Interviewer: The target is an archaeal protein containing a DUF3303 domain, and the binder is a nanobody, numbered sequentially along its chain.

Target: MLVMQAVKHPADLCPAYNEKYRAMTVEWYEKIEQLASKHGVKFLGSYSDHMAHIVFALYDTPSMDSLLKMFAEPEMSAPLAFCKGRVFPVYDHKTTLSMIKK

Starting nanobody: QVQLQESGGGVVGPGGSLRLACAFSGRTRGIKIIAWFRQTPGEERDFVAAIFLKSGFESYGDFVEGRFTITRDNAKNTVNLQMNFLKPEDTADYYCAAVVGESNGKPPIYWGQGTQVTVSS

Predicted starting complex, target first:
Amino acid sequence: MLVMQAVKHPADLCPAYNEKYRAMTVEWYEKIEQLASKHGVKFLGSYSDHMAHIVFALYDTPSMDSLLKMFAEPEMSAPLAFCKGRVFPVYDHKTTLSMIKK
Amino acid sequence: QVQLQESGGGVVGPGGSLRLACAFSGRTRGIKIIAWFRQTPGEERDFVAAIFLKSGFESYGDFVEGRFTITRDNAKNTVNLQMNFLKPEDTADYYCAAVVGESNGKPPIYWGQGTQVTVSS
């Protein structure tokens, strides 16, 4: 199942300007594929809206409990302490098209 | 190691409300996430909601549609699920889960025994 993570960091804790938050963010990016794979989760990509200070991350997970286990890893949970956001299911365009044509 | 006790299930009419509680005890220091799942007989568990205990970060399943709210009571080691505008489709066993962020390879998730929610027609 496809799941989107949307994370908004405070402007004063942006990794572009804050060295401590930058270090946590770098570790997140460097570890995400390995830690996702450890839990059977596929990391599909991360996409940043720099103007809004929002990062989107897309996952393909066998289940929500697998994904939550991955999020609980120390390197994944540490930067979230500074952030607001949501984790929510998403659908690719082929799935959405199939649903609406019925 | 981690023990979960659900409460607050019951029978309610369509459009009604229930408040579920998940009390967690034992070795709770490592708990990162408390989540709710639900299950109907013969189906896989559906994700309902999660709260990240340190940040307060919340997540909801699609079918929730803004009707449920997950909250933490820090004083009582309790996470609550406020369920409003209940529909017959919400009838299920509701399970609490604790996700533990240990790096030593131990099982990272613990389940409660469940509490039944019935939305009568």
């Amino acid at each position: 199942m496809l799941v989107m993570q949307a994370v908004k960091h405070p402007a004063d804790l942006c990794p572009a300007y804050n060295e401590k938050y930058r270090a946590m963010t770098v570790e997140w990016y460097e570890k995400i594929e390995q830690l996702a794979s450890k839990h059977g989760v596929k990391f599909l990509g991360s996409y940043s809206d720099h103007m809004a200070h929002i990062v989107f991350a897309l996952y393909d997970t066998p289940s929500m409990d697998s994904l939550l286990k991955m999020f609980a890893e120390p390197e994944m949970s540490a930067p979230l302490a500074f952030c607001k956001g949501r984790v929510f299911p998403v659908y690719d365009h082929k799935t959405t098209l199939s649903m609406i044509k019925k | 190691q981690v023990q979960l006790q659900e409460s607050g299930g019951g029978v309610v009419g369509p459009g009604g409300s229930l408040r579920l509680a998940c009390a967690f005890s034992g070795r709770t220091r490592g708990i990162k996430i408390i989540a709710w799942f639900r299950q109907t007989p013969g189906e896989e568990r559906d994700f309902v909601a999660a709260i990240f205990l340190k940040s307060g970060f919340e997540s909801y399943g699609d079918f929730v549609e803004g009707r449920f709210t997950i909250t933490r009571d820090n004083a009582k080691n309790t996470v609550n699920l406020q369920m409003n505008f209940l529909k017959p489709e919400d009838t299920a066993d509701y399970y609490c889960a604790a996700v533990v962020g240990e790096s030593n390879g131990k099982p990272p998730i613990y389940w409660g025994q469940g509490t039944q929610v019935t939305v009568s027609s």

What is the site like?

Designer: It spans a helical face around M64, L68 and A72 and a neighbouring strand, C83 to V87. All structures and binding outcomes here are computed, not measured.

Interviewer: In the first round, does A35V in CDR1 raise, lower or preserve predicted binding?

Designer: Lowers it sharply against the start, our initial reference. A35 only grazes target L68, and valine leaves no reliable complex. The contacts don't explain why.

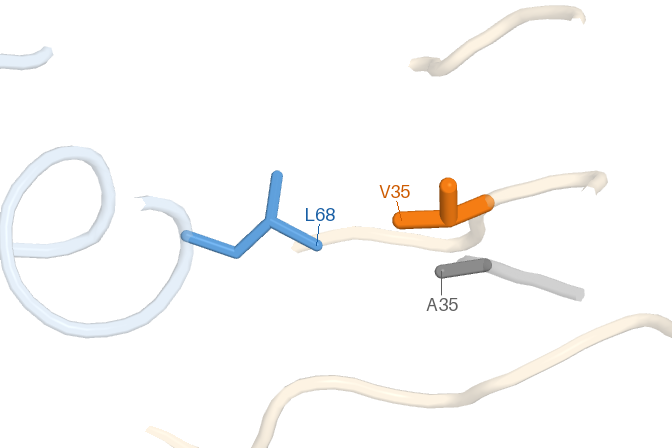
A35V near target L68, with the old side chain gray, the new one orange and target residues blue. The close-ups each come from a single predicted structure, whose polar contacts are dashed; the text follows the consensus of the predictions, so the two can differ.

Interviewer: Does K32V/I33Y, also in CDR1, help or hurt?

Designer: It hurts the prediction badly. K32 rests on target A72 and I33 on L68, but the variant finds no dependable placement. Either swap could be responsible.

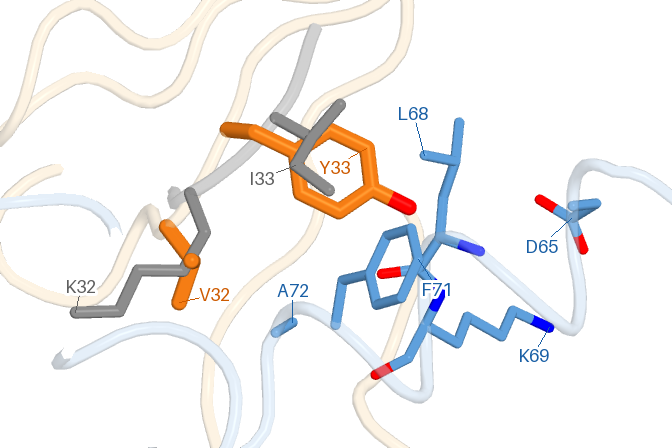
K32V/I33Y with target L68, F71 and A72.

Interviewer: Is F57K in CDR2 a downgrade?

Designer: Yes, a large predicted downgrade, with no trustworthy pose. F57 covers target V7 and C83 to G85, a spot that probably prefers a hydrocarbon to a charge.

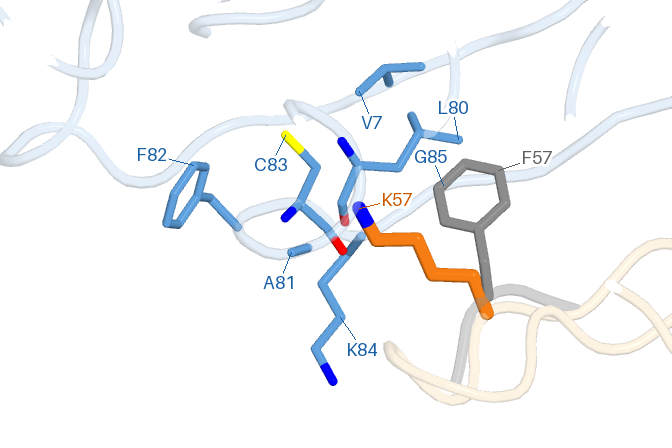
F57K overlaid on the earlier pose, with target V7 and C83 to G85.

Interviewer: What does F52L/S59G in CDR2 do to predicted binding?

Designer: Lowers it. Position 52 trades target F71 for S77, while glycine lacks the hydroxyl for S59's hydrogen bond to the V87 backbone. Framework D62 also loses its bond to target Y91.

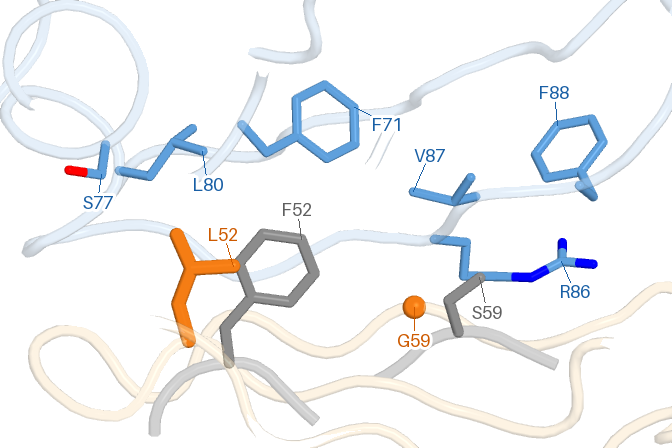
F52L/S59G with target F71, S77 and V87.

Interviewer: Does I33R/E58D help or hurt?

Designer: Hurts greatly in the model, which cannot settle on a complex. E58 only skims the target strand, while I33 meets L68. A charge beside that leucine is a plausible culprit, though unproven.

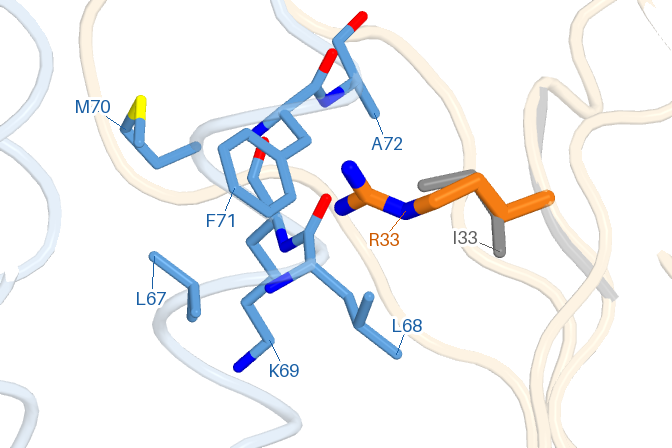
I33R overlaid on the earlier pose, with target L68, F71 and A72.

Interviewer: Is A35G/V99M a step down?

Designer: Yes, a steep predicted one, without a credible pose. V99 in CDR3 nestles against target L68, K69 and A72. Methionine may fit poorly there, or glycine may loosen the nanobody.

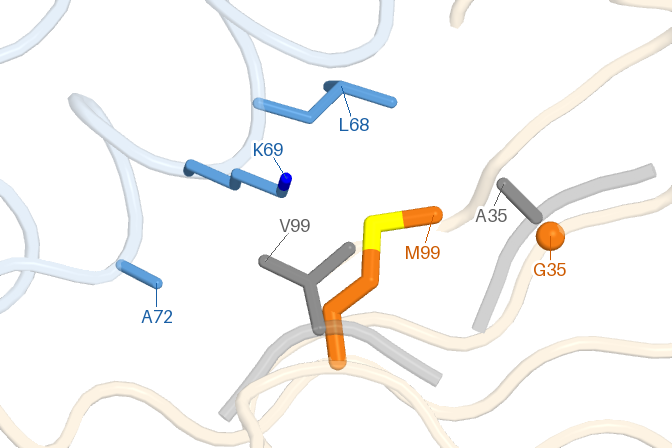
A35G/V99M with target L68, K69 and A72.

Interviewer: Where does I33G/P108S take predicted binding?

Designer: Far lower, and the placement becomes unreliable. Glycine removes the side chain touching target L68. P108 has no lasting contact, but may help shape CDR3.

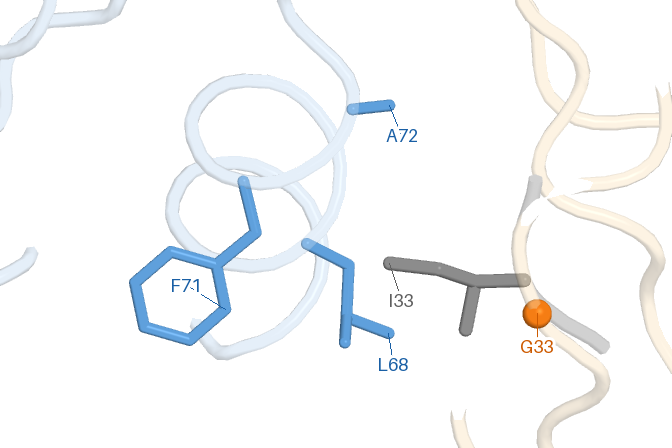
I33G with target L68, F71 and A72.

Interviewer: Does I33L/F57G help or hurt?

Designer: It hurts the prediction, and the binder shifts. Position 33 moves from target L68 to A72, G57 merely brushes L80, and S59 loses its bond to V87. Removing the ring probably leaves the strand poorly covered.

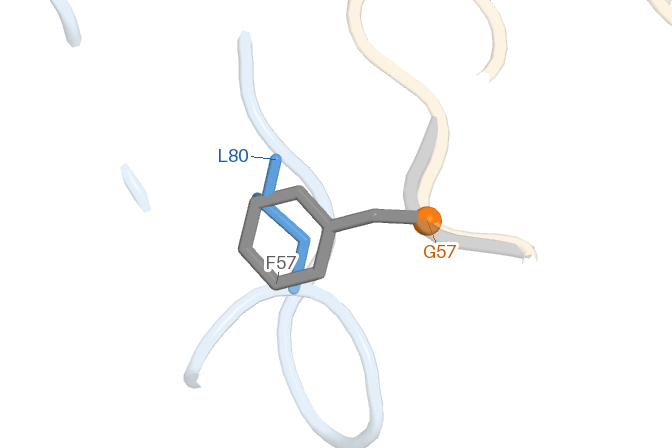
F57G near target L80, with the old binder overlaid on the new pose.

Interviewer: Is K54F in CDR2 a downgrade?

Designer: No, a predicted upgrade, and the new reference. K54 has no stable contact, and phenylalanine just reaches target A81. Meanwhile I33 gains target F71, F52 gains L68 and S55 gains L80. The benefit may come from better seating of the loops, since the ring itself touches little.

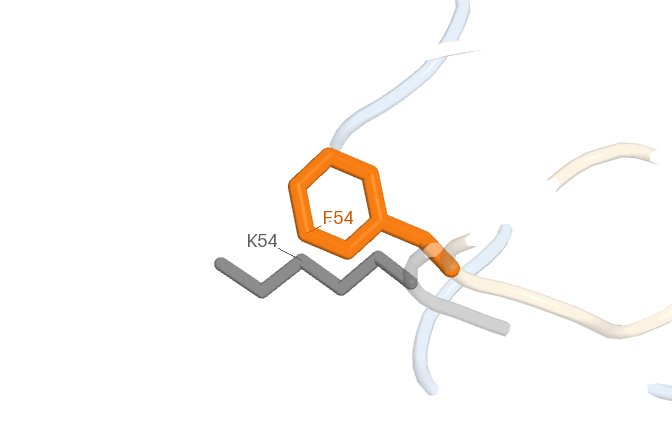
K54F, with no target residue close enough to draw.

Interviewer: Does G56D/F57I raise, lower or preserve predicted binding?

Designer: Raises it greatly, so both swaps carry forward. G56 has no steady partner, whereas D56 lies against target K84 and forms backbone hydrogen bonds with C83 and G85. I57 keeps V7 and L80, giving up C83 for R86, and E58 also bonds to the G85 backbone. CDR2 appears to pair with the strand's edge, though neither swap alone can claim the credit.

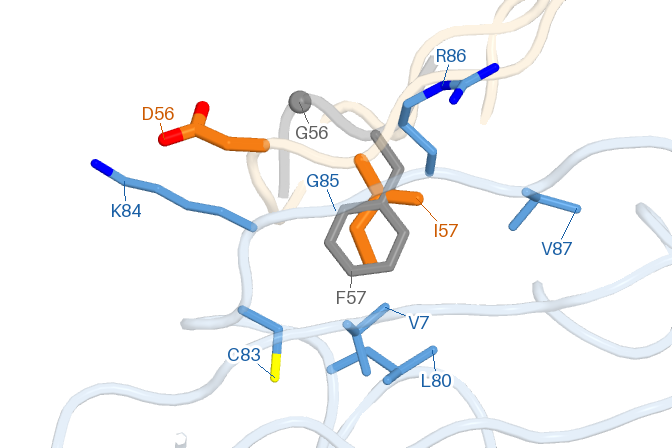
G56D/F57I with target V7, L80 and C83 to V87.

Interviewer: Does F54Y/S59V help or hurt?

Designer: Neither, in the model, so the reference stays. Tyrosine keeps the ring's contacts, now target S77, L80 and A81, and adds a hydrogen bond to the F71 backbone. Valine still touches V87 but cannot make serine's bond, and D56 loses its backbone pairing. Gains and losses may cancel.

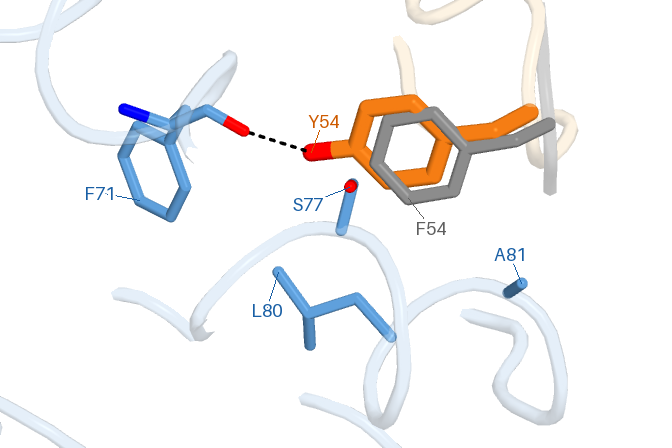
F54Y with target F71, S77, L80 and A81.

Interviewer: Should S55A/P107I count as a downgrade?

Designer: No, a predicted upgrade that becomes the reference. In CDR3, P107 has no persistent contact, while I107 reaches target H39, K69, A72 and E73. I109 also gains D65. In CDR2, A55 touches A81 more lightly than serine does. The added hydrophobic coverage is the likelier cause, but it isn't isolated.

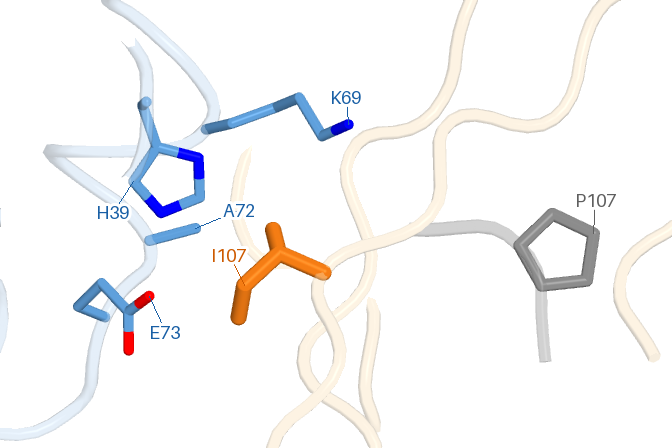
P107I with target H39, K69, A72 and E73, the old binder overlaid on the new pose.

Interviewer: How does E58D/I109T affect predicted binding?

Designer: Preserves it, and neither swap is kept. The shorter D58 loses E58's salt bridge to target R86, but retains backbone pairing with V87 and adds G85. T109 gives up K69 and hydrogen bonds to D65. These look like even trades.

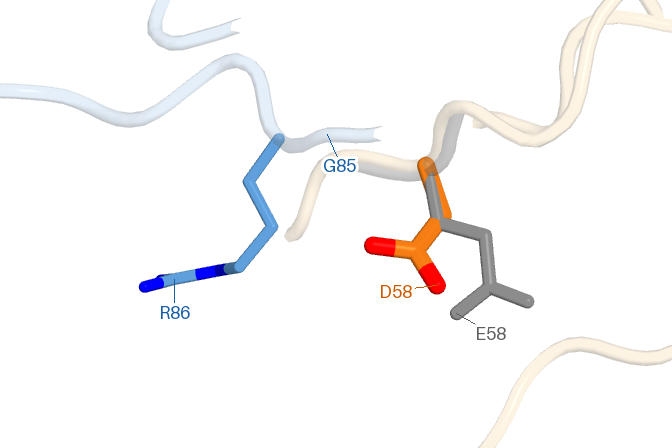
E58D with target G85 and R86.

Interviewer: Does I33F/F54Y help or hurt?

Designer: Hurts the prediction severely. F33 spreads from target L68 onto F71 and A72, Y54 again bonds to the F71 backbone, and F52 loses L68. Since Y54 is tolerated alongside V59, crowding by F33 is the stronger suspect.

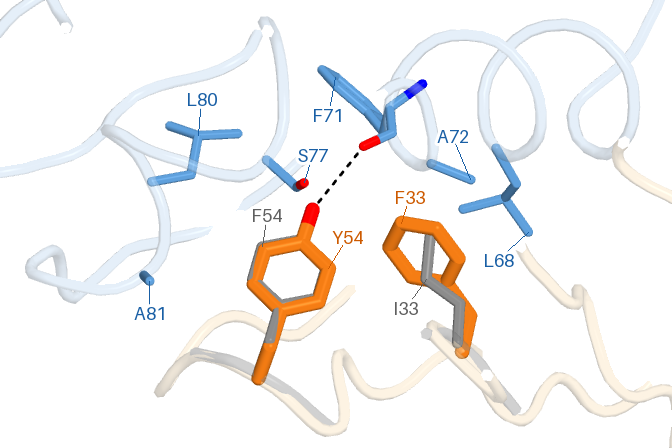
I33F/F54Y with target L68, F71, A72, S77, L80 and A81.

Interviewer: Is A50Y/V99M a downgrade?

Designer: Yes, a large one as modelled. In CDR2, A50 touches only target L68, while tyrosine also reaches M64, F71 and V87. Yet M99 loses K69, F52 loses L68, and F54 loses S77 and L80. The added bulk may pry those neighbours away.

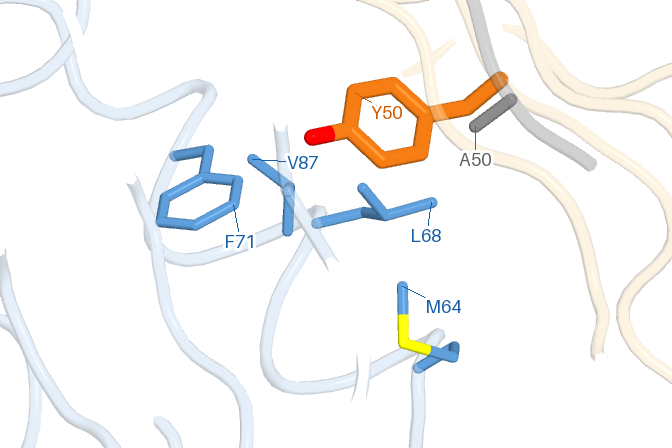
A50Y with target M64, L68, F71 and V87.

Interviewer: Does V99R/G105H in CDR3 raise, lower or preserve predicted binding?

Designer: Lowers it. Arginine forms a salt bridge with target D65, but gives up valine's L68 contact and sits near the positive K69. I109 loses D65 and K69 too. Position 105 only grazes K38 in either form. Repulsion and lost packing plausibly outweigh the bridge.

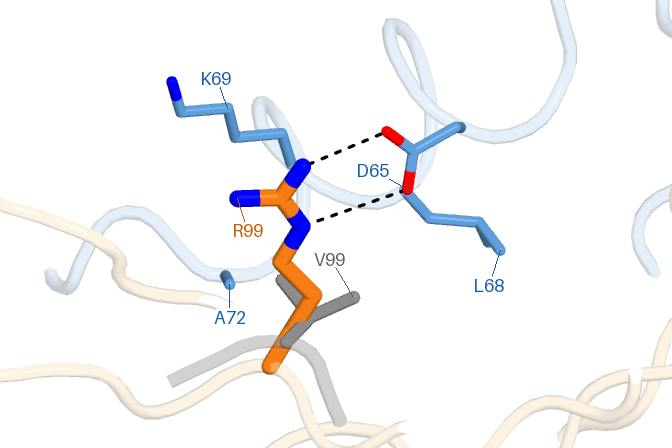
V99R with target D65, L68, K69 and A72.

Interviewer: Does A35K/D56F help or hurt?

Designer: Hurts heavily, with no convincing complex predicted. Lysine puts a long, charged chain where alanine skims target L68. Phenylalanine replaces the aspartate that lies against K84 and pairs with G85. Either could be disruptive.

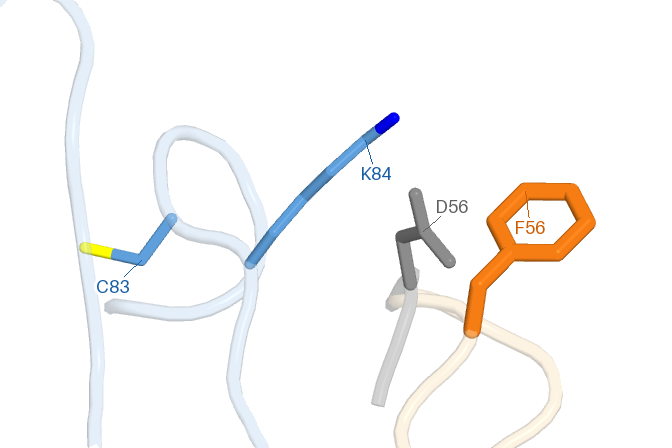
D56F with target C83 and K84.

Interviewer: Is S59E/I109Y a downgrade?

Designer: Yes, a major predicted downgrade. E59 loses serine's bond to the target V87 backbone and brings a charge against the nonpolar M64 and V87, which is probably costly. Y109 keeps D65 and K69 and adds a bond to the D65 backbone, while D62 loses its packing against Y91.

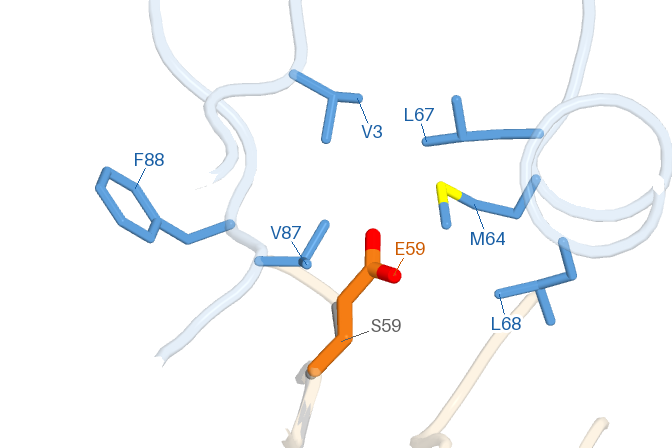
S59E with target M64, L68 and V87.

Interviewer: Which design comes out best overall?

Designer: The one carrying K54F/S55A/G56D/F57I/P107I. Its predicted binding is far better than the start's, and its interface is modelled with confidence.

Final nanobody: QVQLQESGGGVVGPGGSLRLACAFSGRTRGIKIIAWFRQTPGEERDFVAAIFLFADIESYGDFVEGRFTITRDNAKNTVNLQMNFLKPEDTADYYCAAVVGESNGKIPIYWGQGTQVTVSS

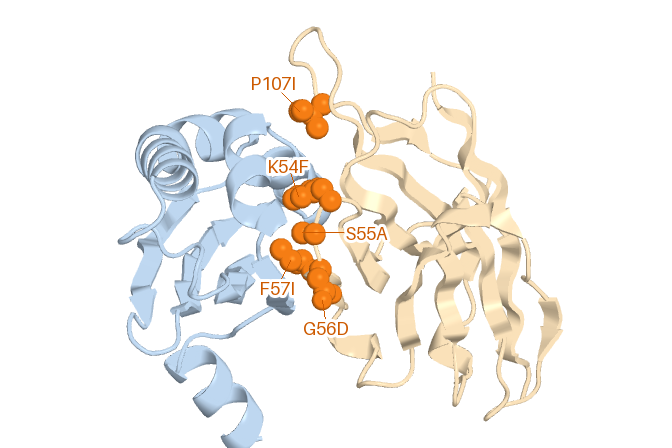
The final complex, target pale blue and binder pale orange, with side chains that differ from the start as orange spheres.

Interviewer: So what does this target want from a binder?

Designer: The predictions favor a CDR2 that runs along the target strand. D56 and E58 pair through their backbones with G85 and V87, hydrophobic I57 covers V7 and L80, and small, polar S59 bonds to the V87 backbone. An aromatic at 54 suits target S77, L80 and A81. E58's salt bridge appears negotiable.

On the helical face, they favor compact nonpolar side chains at binder positions 33, 50 and 99, plus F52, around target L68, with I107 reaching toward H39 and E73. Framework F37, F47 and D62 meet target D65, M64 and Y91 respectively.

Avoid replacing A35, adding bulk or charge around target L68, or putting a charge at binder position 57 or 59. Much of that evidence comes from paired swaps, so individual blame is uncertain, but extra contacts repeatedly fail to improve the prediction when neighbouring ones are lost.